A lone phenylalanine near the N-terminus is the only aromatic residue in this site, which otherwise consists largely of aliphatic, small polar and acidic side chains on helices. The target is a ClbS/DfsB family four-helix bundle protein from Chloroflexota, possibly just one domain of it, and the binder is a 69-residue minibinder. All structures and effects here come from computation, not from experiment.

Target sequence: MMNKFELLGEMTKANDEMEMFLAALTEAEMADPGPGGDWSAKDTLAHITAWMKLAAGWLEKTINGEPVTRYQPGYELTGDEAADEAIMDRLNDHIFETYKDMPAAAIIAEYRQACEELTTVVATMIEEDLLEPGRMAWYPDQPVWLNIAGNSFWHIRDHLAAFQESTALTD

Starting binder: KRLSQIDFSDEEDRQEFALRILRKLAADPDAKPKRLQARAFDEIGEVLADAEEESRDFYREVRAAFEAR

Predicted starting complex, target first:
Amino acid sequence: MMNKFELLGEMTKANDEMEMFLAALTEAEMADPGPGGDWSAKDTLAHITAWMKLAAGWLEKTINGEPVTRYQPGYELTGDEAADEAIMDRLNDHIFETYKDMPAAAIIAEYRQACEELTTVVATMIEEDLLEPGRMAWYPDQPVWLNIAGNSFWHIRDHLAAFQESTALTD
Amino acid sequence: KRLSQIDFSDEEDRQEFALRILRKLAADPDAKPKRLQARAFDEIGEVLADAEEESRDFYREVRAAFEAR
């Protein structure tokens, strides 16, 4: 059964896994887009960072009793699956463009700050509000820890697994 | 101690994490979050129930300052 300290533990374990991966890379290796010219490790880290910052913001507004609009103007979801997928692709492209020219060291610092912010806000939330379904108007019918997991340790591990698979294929 | 190295199954690590949270809350009483429910402080206090008296005193000071806002 998930509880608040298990949730925090999964968040910090995934952060450690990412830190270990990053420690094995030089700055040049982090910035390398690899074969095909897709996202570098740096671009991927910026993407993860941006989503953790969004999640922390939604939770902070909730704690403060402020209304939550999940995405900035121009990225409002419509309820149509195909349209919404296209909107999320545009948001992810916007995030990429925002961070693409930042040095690797700066992105690592932003990542660490995002981890601290998200972990802190989760720690200050009541456990019942994390675990019970329907406590967040902006995440209806579901317990918000699923949203937290999807933007933190599941997201981190999905990208780390992709790097491992890519590396194995190039051997 | 880095955040990534906290072992939440360990009582001492949970207490240190709770104190870290309290220090963040104390650093700027006008900062976010602007509101924190009494139950959230109760949960932090439960983690510190067996901590040193100095840590429990700090918890009470931070809570009192936050509730006075």
């Amino acid at each position: 059964m998930m509880n608040k300290f298990e949730l925090l533990g999964e968040m910090t374990k995934a952060n450690d896994e990412m830190e270990m991966f990053l420690a094995a890379l030089t700055e040049a290796e982090m910035a390398d887009p690899g074969p095909g010219g897709d996202w570098s490790a740096k671009d991927t880290l910026a993407h993860i960072t941006a989503w953790m910052k969004l999640a922390a913001g939604w939770l902070e507004k909730t704690i403060n009793g402020e209304p939550v609009t999940r995405y900035q103007p121009g990225y409002e979801l419509t309820g149509d699956e195909a349209a919404d997928e296209a909107i999320m692709d545009r948001l992810n492209d916007h995030i990429f463009e925002t961070y693409k020219d930042m040095p690797a060291a700066a992105i690592i610092a932003e990542y660490r700050q995002a981890c601290e912010e998200l972990t802190t806000v989760v720690a200050t939330m009541i456990e019942e509000d994390l675990l019970e379904p329907g406590r967040m108007a902006w995440y209806p019918d579901q317990p918000v820890w699923l949203n937290i997991a999807g933007n933190s340790f599941w997201h981190i591990r999905d990208h780390l697994a992709a790097f491992q698979e890519s590396t194995a294929l190039t051997d | 101690k880095r955040l990534s190295q906290i072992d939440f199954s360990d009582e001492e690590d949970r207490q240190e994490f709770a104190l870290r949270i309290l220090r963040k809350l104390a650093a700027d009483p006008d900062a976010k979050p602007k509101r924190l429910q009494a139950r959230a402080f109760d949960e932090i206090g439960e983690v510190l129930a067996d901590a040193e008296e100095e840590s429990r005193d700090f918890y009470r000071e931070v809570r009192a300052a936050f509730e006075a806002r």

Each variant is made from the current lead and compared with it, beginning with this starting design.

Asparagine in place of Arg39 is predicted to be very damaging. This arginine, on the binder's second helix, lies against the target's Ile126 and forms a salt bridge with Glu128. A short, neutral amide probably cannot do either job, and the variant has no reliable placement on the target.

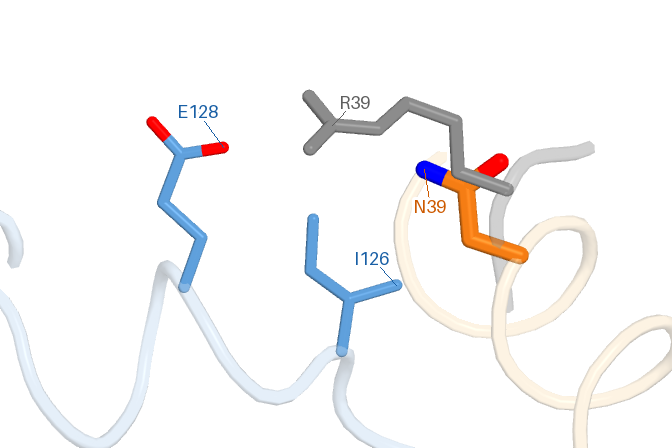
Asparagine in place of Arg39 near the target's Ile126 and Glu128, with the old side chain gray, the new one orange and target residues blue. In every panel, a dashed line is a polar contact in that particular model; the text goes by what most predictions agree on, which may be fewer bonds.

With proline in place of Leu36, the binder is much less likely to bind, by the model. Leu36 rests on the target's Thr124 from early in the second helix. Proline shortens that nonpolar reach and constrains the backbone, and either could explain why the docking becomes uncertain.

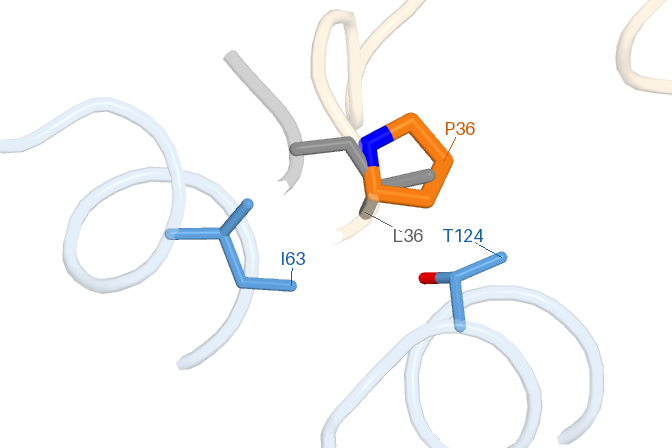
Proline in place of Leu36, with the target's Ile63 and Thr124.

Glutamate in place of Arg20 is predicted to do heavy damage. From the first helix, Arg20 makes a salt bridge with the target's Glu116. The mutation puts acid opposite acid, presumably turning attraction into repulsion, and no dependable complex emerges.

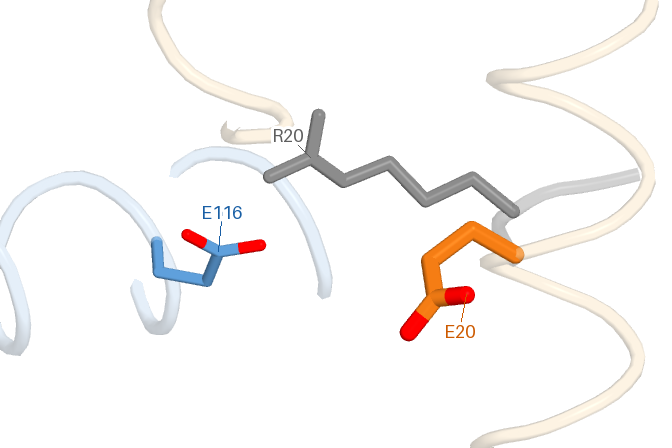
Glutamate in place of Arg20, with the target's Glu116.

Asparagine in place of Lys32 makes the binder less likely to bind, by the model. This loop lysine only grazes the target's Glu60, yet without it the binding mode is unclear. So faint a contact explains little, though a positive charge near an acid may help.

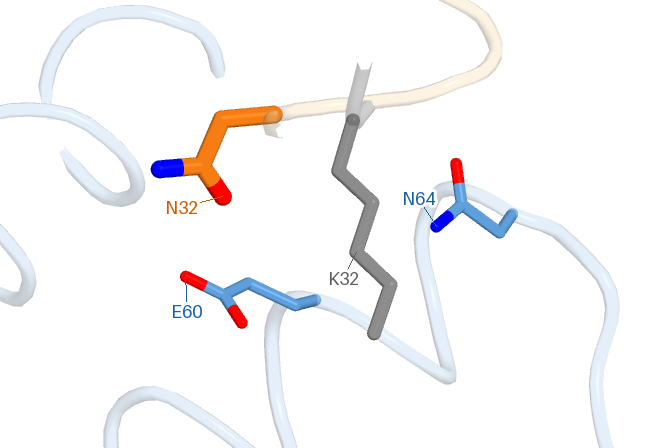
Asparagine in place of Lys32, with the target's Glu60 and Asn64.

Aspartate in place of Glu43 is predicted to be severely damaging. Glu43, on the second helix, pairs with the target's Lys4, leans on Ile126 and hydrogen-bonds to the backbone of Glu127. Aspartate keeps the charge but is a methylene shorter, so it may fall short of those partners. The model cannot place this variant with confidence.

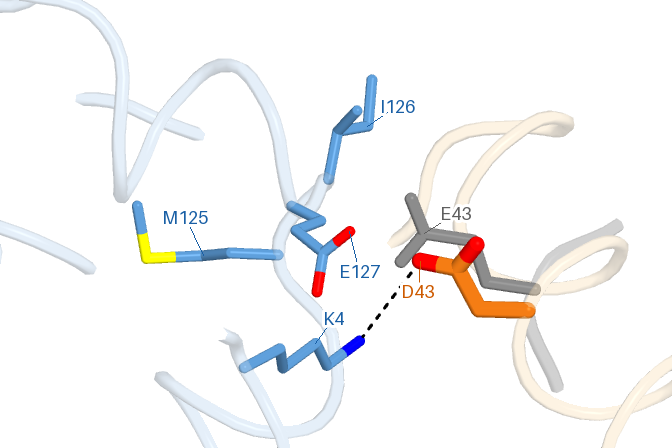
Aspartate in place of Glu43, with the target's Lys4, Met125, Ile126 and Glu127.

Glutamine in place of Arg20 leaves the binder far less likely to bind, by the model. The salt bridge to the target's Glu116 is no longer possible, and the docking is again unreliable. Since a neutral residue fares badly just as an acidic one does, losing the arginine seems costly even without repulsion.

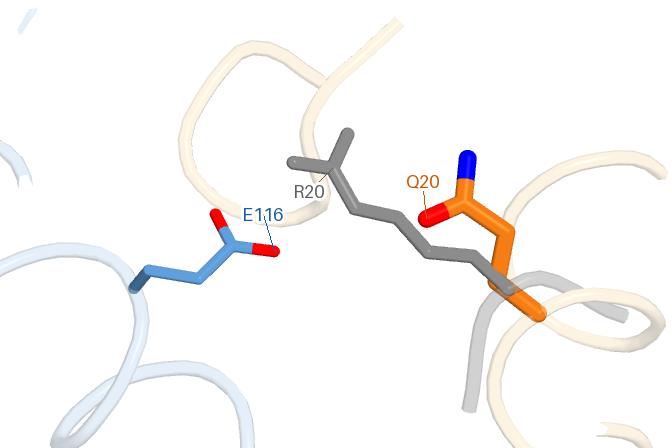
Glutamine in place of Arg20, with the target's Glu116.

For lysine in place of Leu3, the prediction is major damage. Leu3, in the binder's N-terminal loop, nestles against the target's Thr12, Glu116 and Thr119. A nearby glutamate might seem to invite lysine, but the variant finds no convincing fit, which suggests that the leucine's nonpolar bulk is what counts.

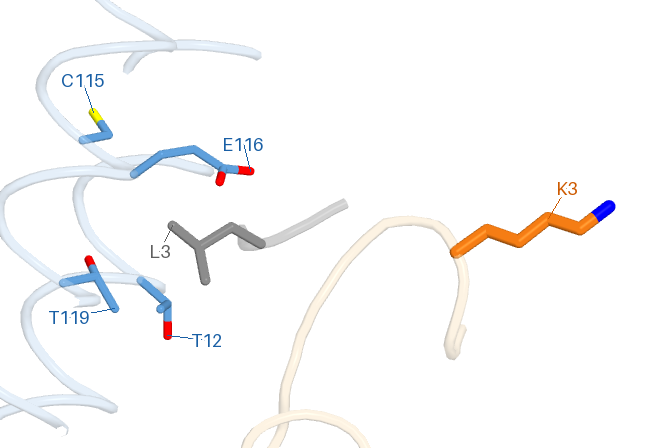
Lysine in place of Leu3, laid onto the earlier design's pose, with the target's Thr12, Cys115, Glu116 and Thr119.

Isoleucine in place of Leu36 is predicted to be damaging. It is just as hydrophobic, but it branches closer to the backbone and suits a helix less well. The resulting complex is uncertain. Taken with the proline result, this hints that the contact with the target's Thr124 depends on leucine's shape.

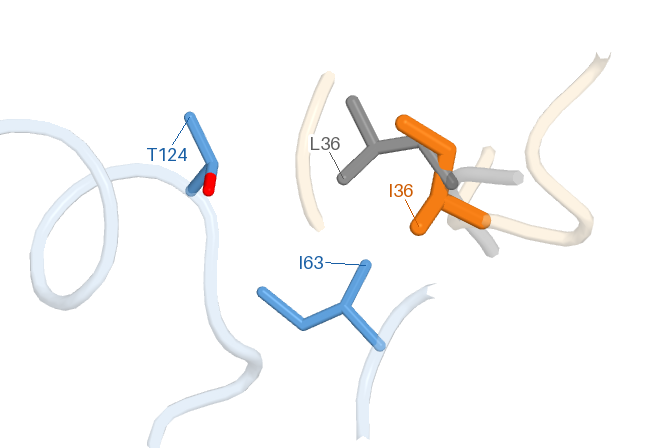
Isoleucine in place of Leu36, with the target's Ile63 and Thr124.

A variant with isoleucine in place of Gln37 is much less likely to bind, by the model. Gln37, on the second helix, touches the target's Ile126, so a hydrophobic replacement looks reasonable. Yet no trustworthy arrangement results, and the old contact does not explain why.

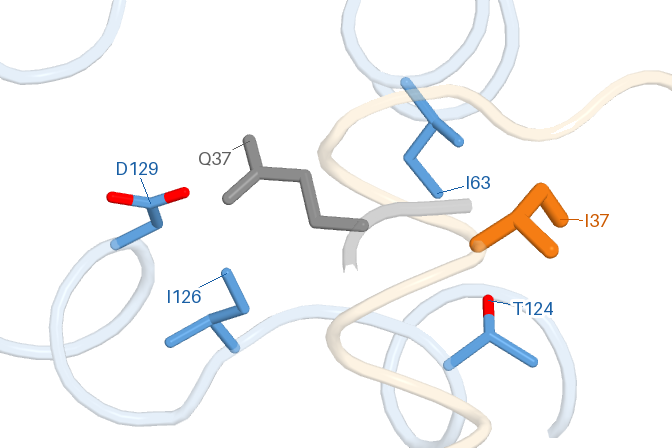
Isoleucine in place of Gln37, laid onto the earlier design's pose, with the target's Ile63, Thr124, Ile126 and Asp129.

Phenylalanine in place of Glu43 is predicted to be highly advantageous, and this variant becomes the current lead. The glutamate's contacts with the target's Lys4, Ile126 and Glu127 give way to a ring lying on Ala123 and Thr124. Such small side chains plausibly leave room for a broad, flat group to bury surface.

The rest of the binder shifts as well. Its Leu3 trades the target's Thr12 for Cys115, Phe8 trades Gly9 for Thr119, and Phe17 trades Leu8 for Thr120. The benefit may therefore come from the new seating as well as from the ring itself.

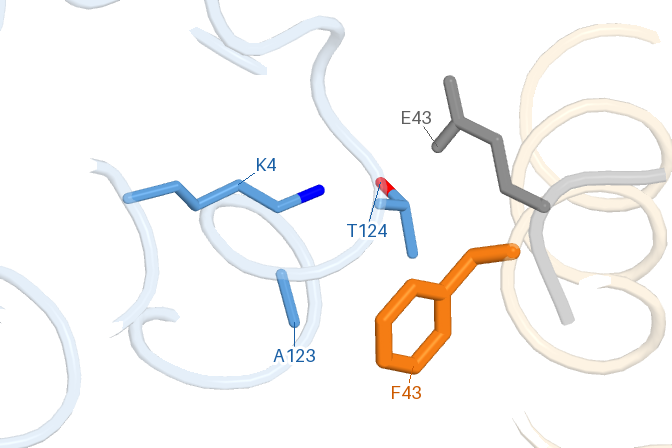
Phenylalanine in place of Glu43, with the old binder laid onto the new pose and the target's Lys4, Ala123 and Thr124 drawn.

Phenylalanine in place of Ser4 gives a variant less likely to bind, by the model. In the current lead, this loop serine sits against the target's Asn15 and Asp16. The ring keeps both and reaches Glu19, but the binder's Arg2 loses its salt bridge to Glu19, and Lys32 loses its bridges to Glu60 and Glu117. New contacts from the binder's Lys34 and Arg35 around the target's Asn64 and Glu66 apparently do not compensate. This polar patch seems a poor home for a bulky ring.

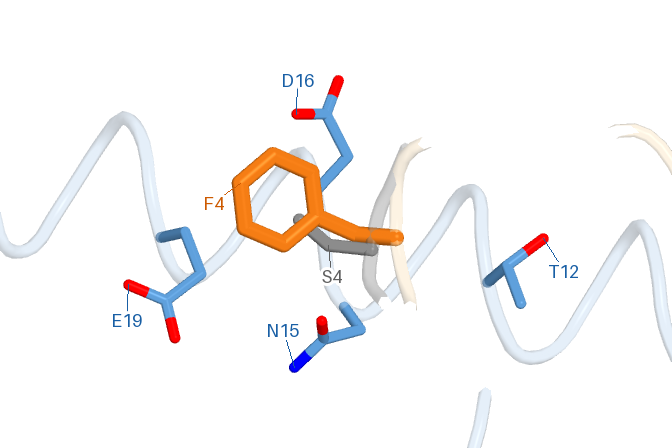
Phenylalanine in place of Ser4, with the target's Thr12, Asn15, Asp16 and Glu19.

Aspartate in place of Arg60 is predicted to be tolerated, with essentially no change, so the current lead stays. Neither side chain at this position on the binder's third helix makes lasting contact with the target, which is probably why a charge reversal passes unnoticed.

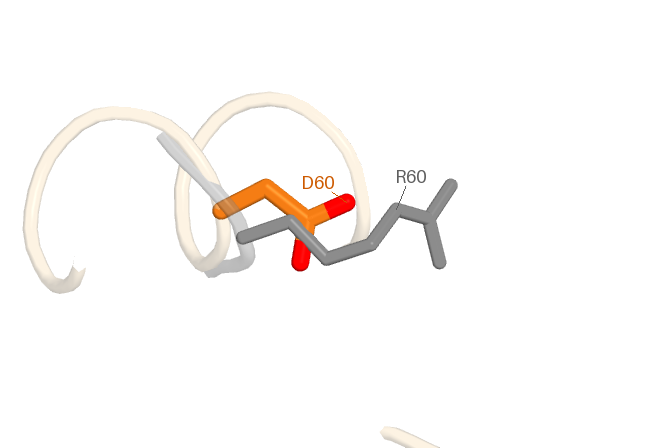
Aspartate in place of Arg60, with no target residue close enough to be drawn.

Lysine in place of Ser4 is predicted to be strongly damaging. Although it could in principle pair with the target's Asp16, it only brushes that residue and Thr12, giving up the serine's closer fit. The binder's Arg2 switches its salt bridge from Glu19 to Asp16, and Leu3 comes off Cys115. Both larger residues tried here disturb the N-terminal loop, suggesting that small size matters.

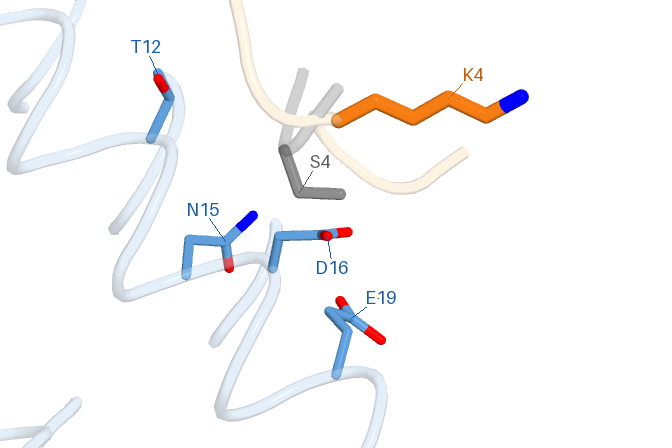
Lysine in place of Ser4, with the target's Thr12, Asn15, Asp16 and Glu19.

Asparagine in place of Arg39, now alongside Phe43, is predicted to be advantageous and is carried forward in the current lead. In this background the arginine has no salt bridge to the target's Glu128 and simply lies against Ile63 and Thr124. Asparagine keeps only Ile63, and the binder's Phe17 lets go of Thr120.

Those losses do not explain a gain, though shedding a long, unpaired charge may help. The same mutation is very damaging in the starting design, so a residue's value evidently depends on how the whole binder sits.

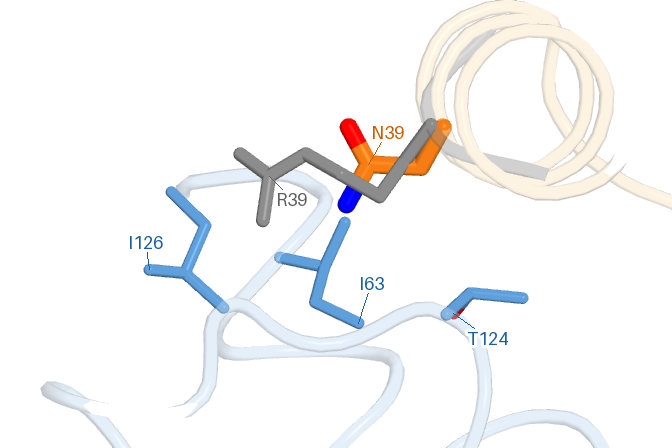
Asparagine in place of Arg39, with the target's Ile63, Thr124 and Ile126.

With phenylalanine in place of Arg14, binding is far less likely, by the model. Arg14, on the first helix, lies against the target's Phe5, and the new ring does too. However, the binder's Phe8 loses Phe5, Ile6 loses its backbone hydrogen bond to Thr12, and Lys32 parts from Glu60, while Lys34 and Arg35 gain contacts around Asn64. The aromatic pairing seems to come at the expense of the neighboring loop.

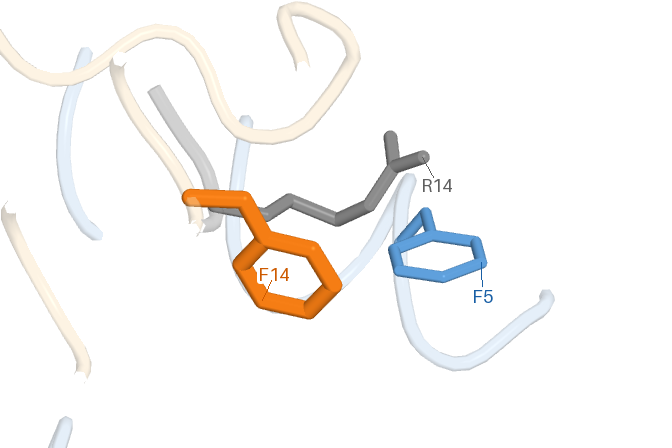
Phenylalanine in place of Arg14, with the target's Phe5.

The model also predicts damage from methionine in place of Arg14, though less of it. Methionine maintains contact with the target's Phe5, and the binder's Phe17 and Arg20 gain packing against Thr120 and Glu116, respectively. But the same Ile6 hydrogen bond and Phe8 contact disappear. Arginine may offer something that both nonpolar replacements lack, perhaps a cation–π interaction or support for the loop.

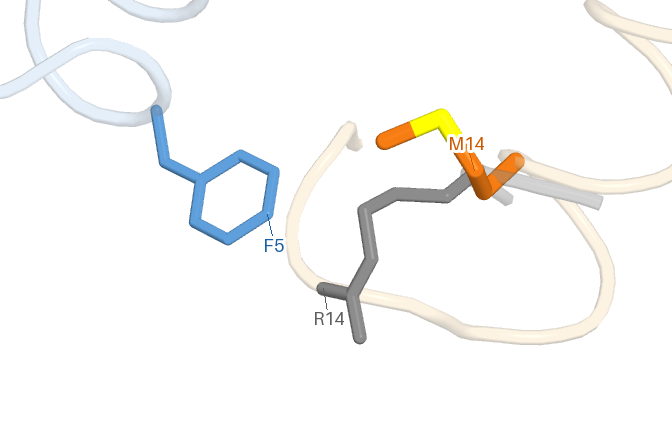
Methionine in place of Arg14, with the target's Phe5.

Isoleucine in place of Phe43 is predicted to be very damaging. It touches the target's Thr124 and Met125 but no longer covers Ala123. Some packing appears elsewhere, including the binder's Ala40 against Thr124, yet Phe8 leaves Phe5, Lys32 leaves Glu60 and Pro33 leaves Asn64. Hydrophobicity alone appears insufficient here, and the ring's reach and flatness probably matter.

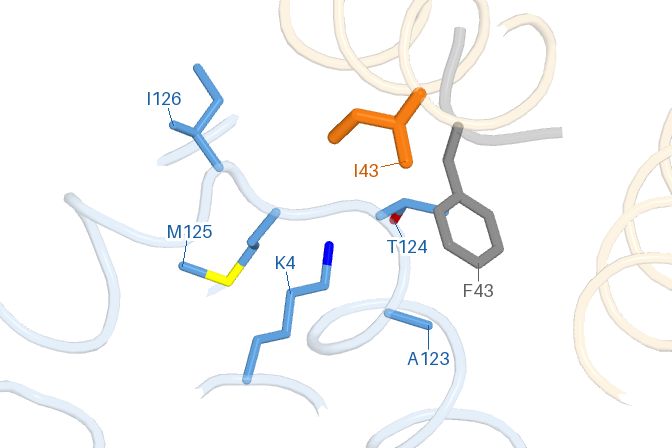
Isoleucine in place of Phe43, with the target's Lys4, Ala123, Thr124, Met125 and Ile126.

Tyrosine in place of Phe8 makes binding much less likely, by the model. This loop phenylalanine is tucked among the target's Phe5, Leu8, Thr12 and Thr119. The added hydroxyl may lack room or a hydrogen-bond partner there, although the modelled complex is too uncertain to tell.

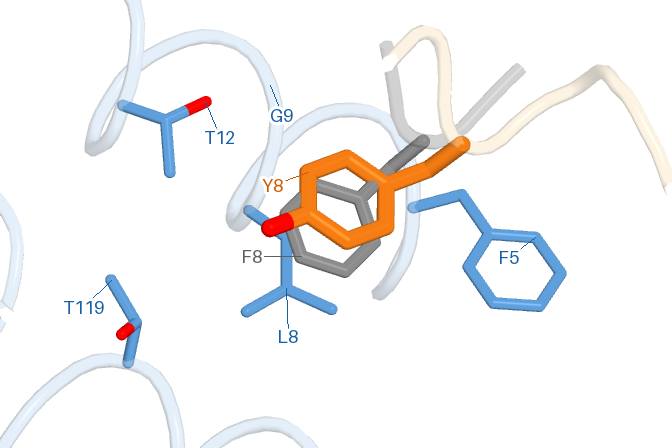
Tyrosine in place of Phe8, with the target's Phe5, Leu8, Gly9, Thr12 and Thr119.

The best design overall carries phenylalanine in place of Glu43 and asparagine in place of Arg39. It is far more likely to bind than the starting design, by the model, and its interface is predicted with confidence.

Final binder: KRLSQIDFSDEEDRQEFALRILRKLAADPDAKPKRLQANAFDFIGEVLADAEEESRDFYREVRAAFEAR

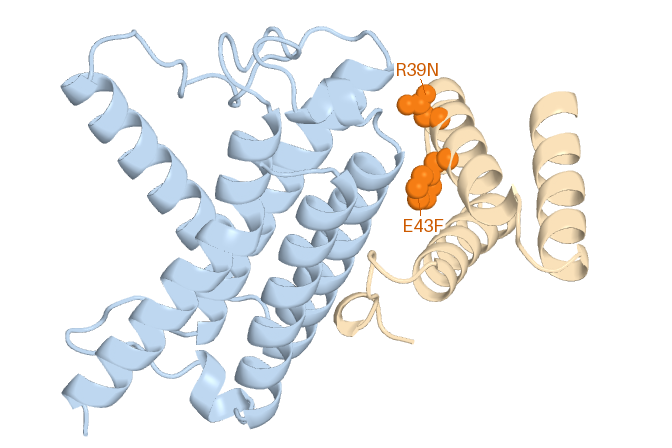
The whole final complex, with the target pale blue, the binder pale orange and the side chains that differ from the start as orange spheres.

For this target, the predictions favor well-fitted nonpolar contacts. They call for phenylalanine at binder position 43 over the target's Ala123 and Thr124, phenylalanine at 8 among Phe5, Leu8, Thr12 and Thr119, and arginine at 14 against Phe5. A small serine at 4 suits Asn15 and Asp16, and asparagine at 39 beside Ile63 is favored once Phe43 is present.

Tests on the starting design also favor leucine at binder positions 3 and 36, glutamine at 37, and positive charges at 20 and 32, which in the final model pair with the target's Glu116 and Glu60. The changes to avoid are large residues at 4, nonpolar replacements at 14, a hydroxyl on the ring at 8, aspartate or isoleucine at 43, and loss of the charge facing Glu116.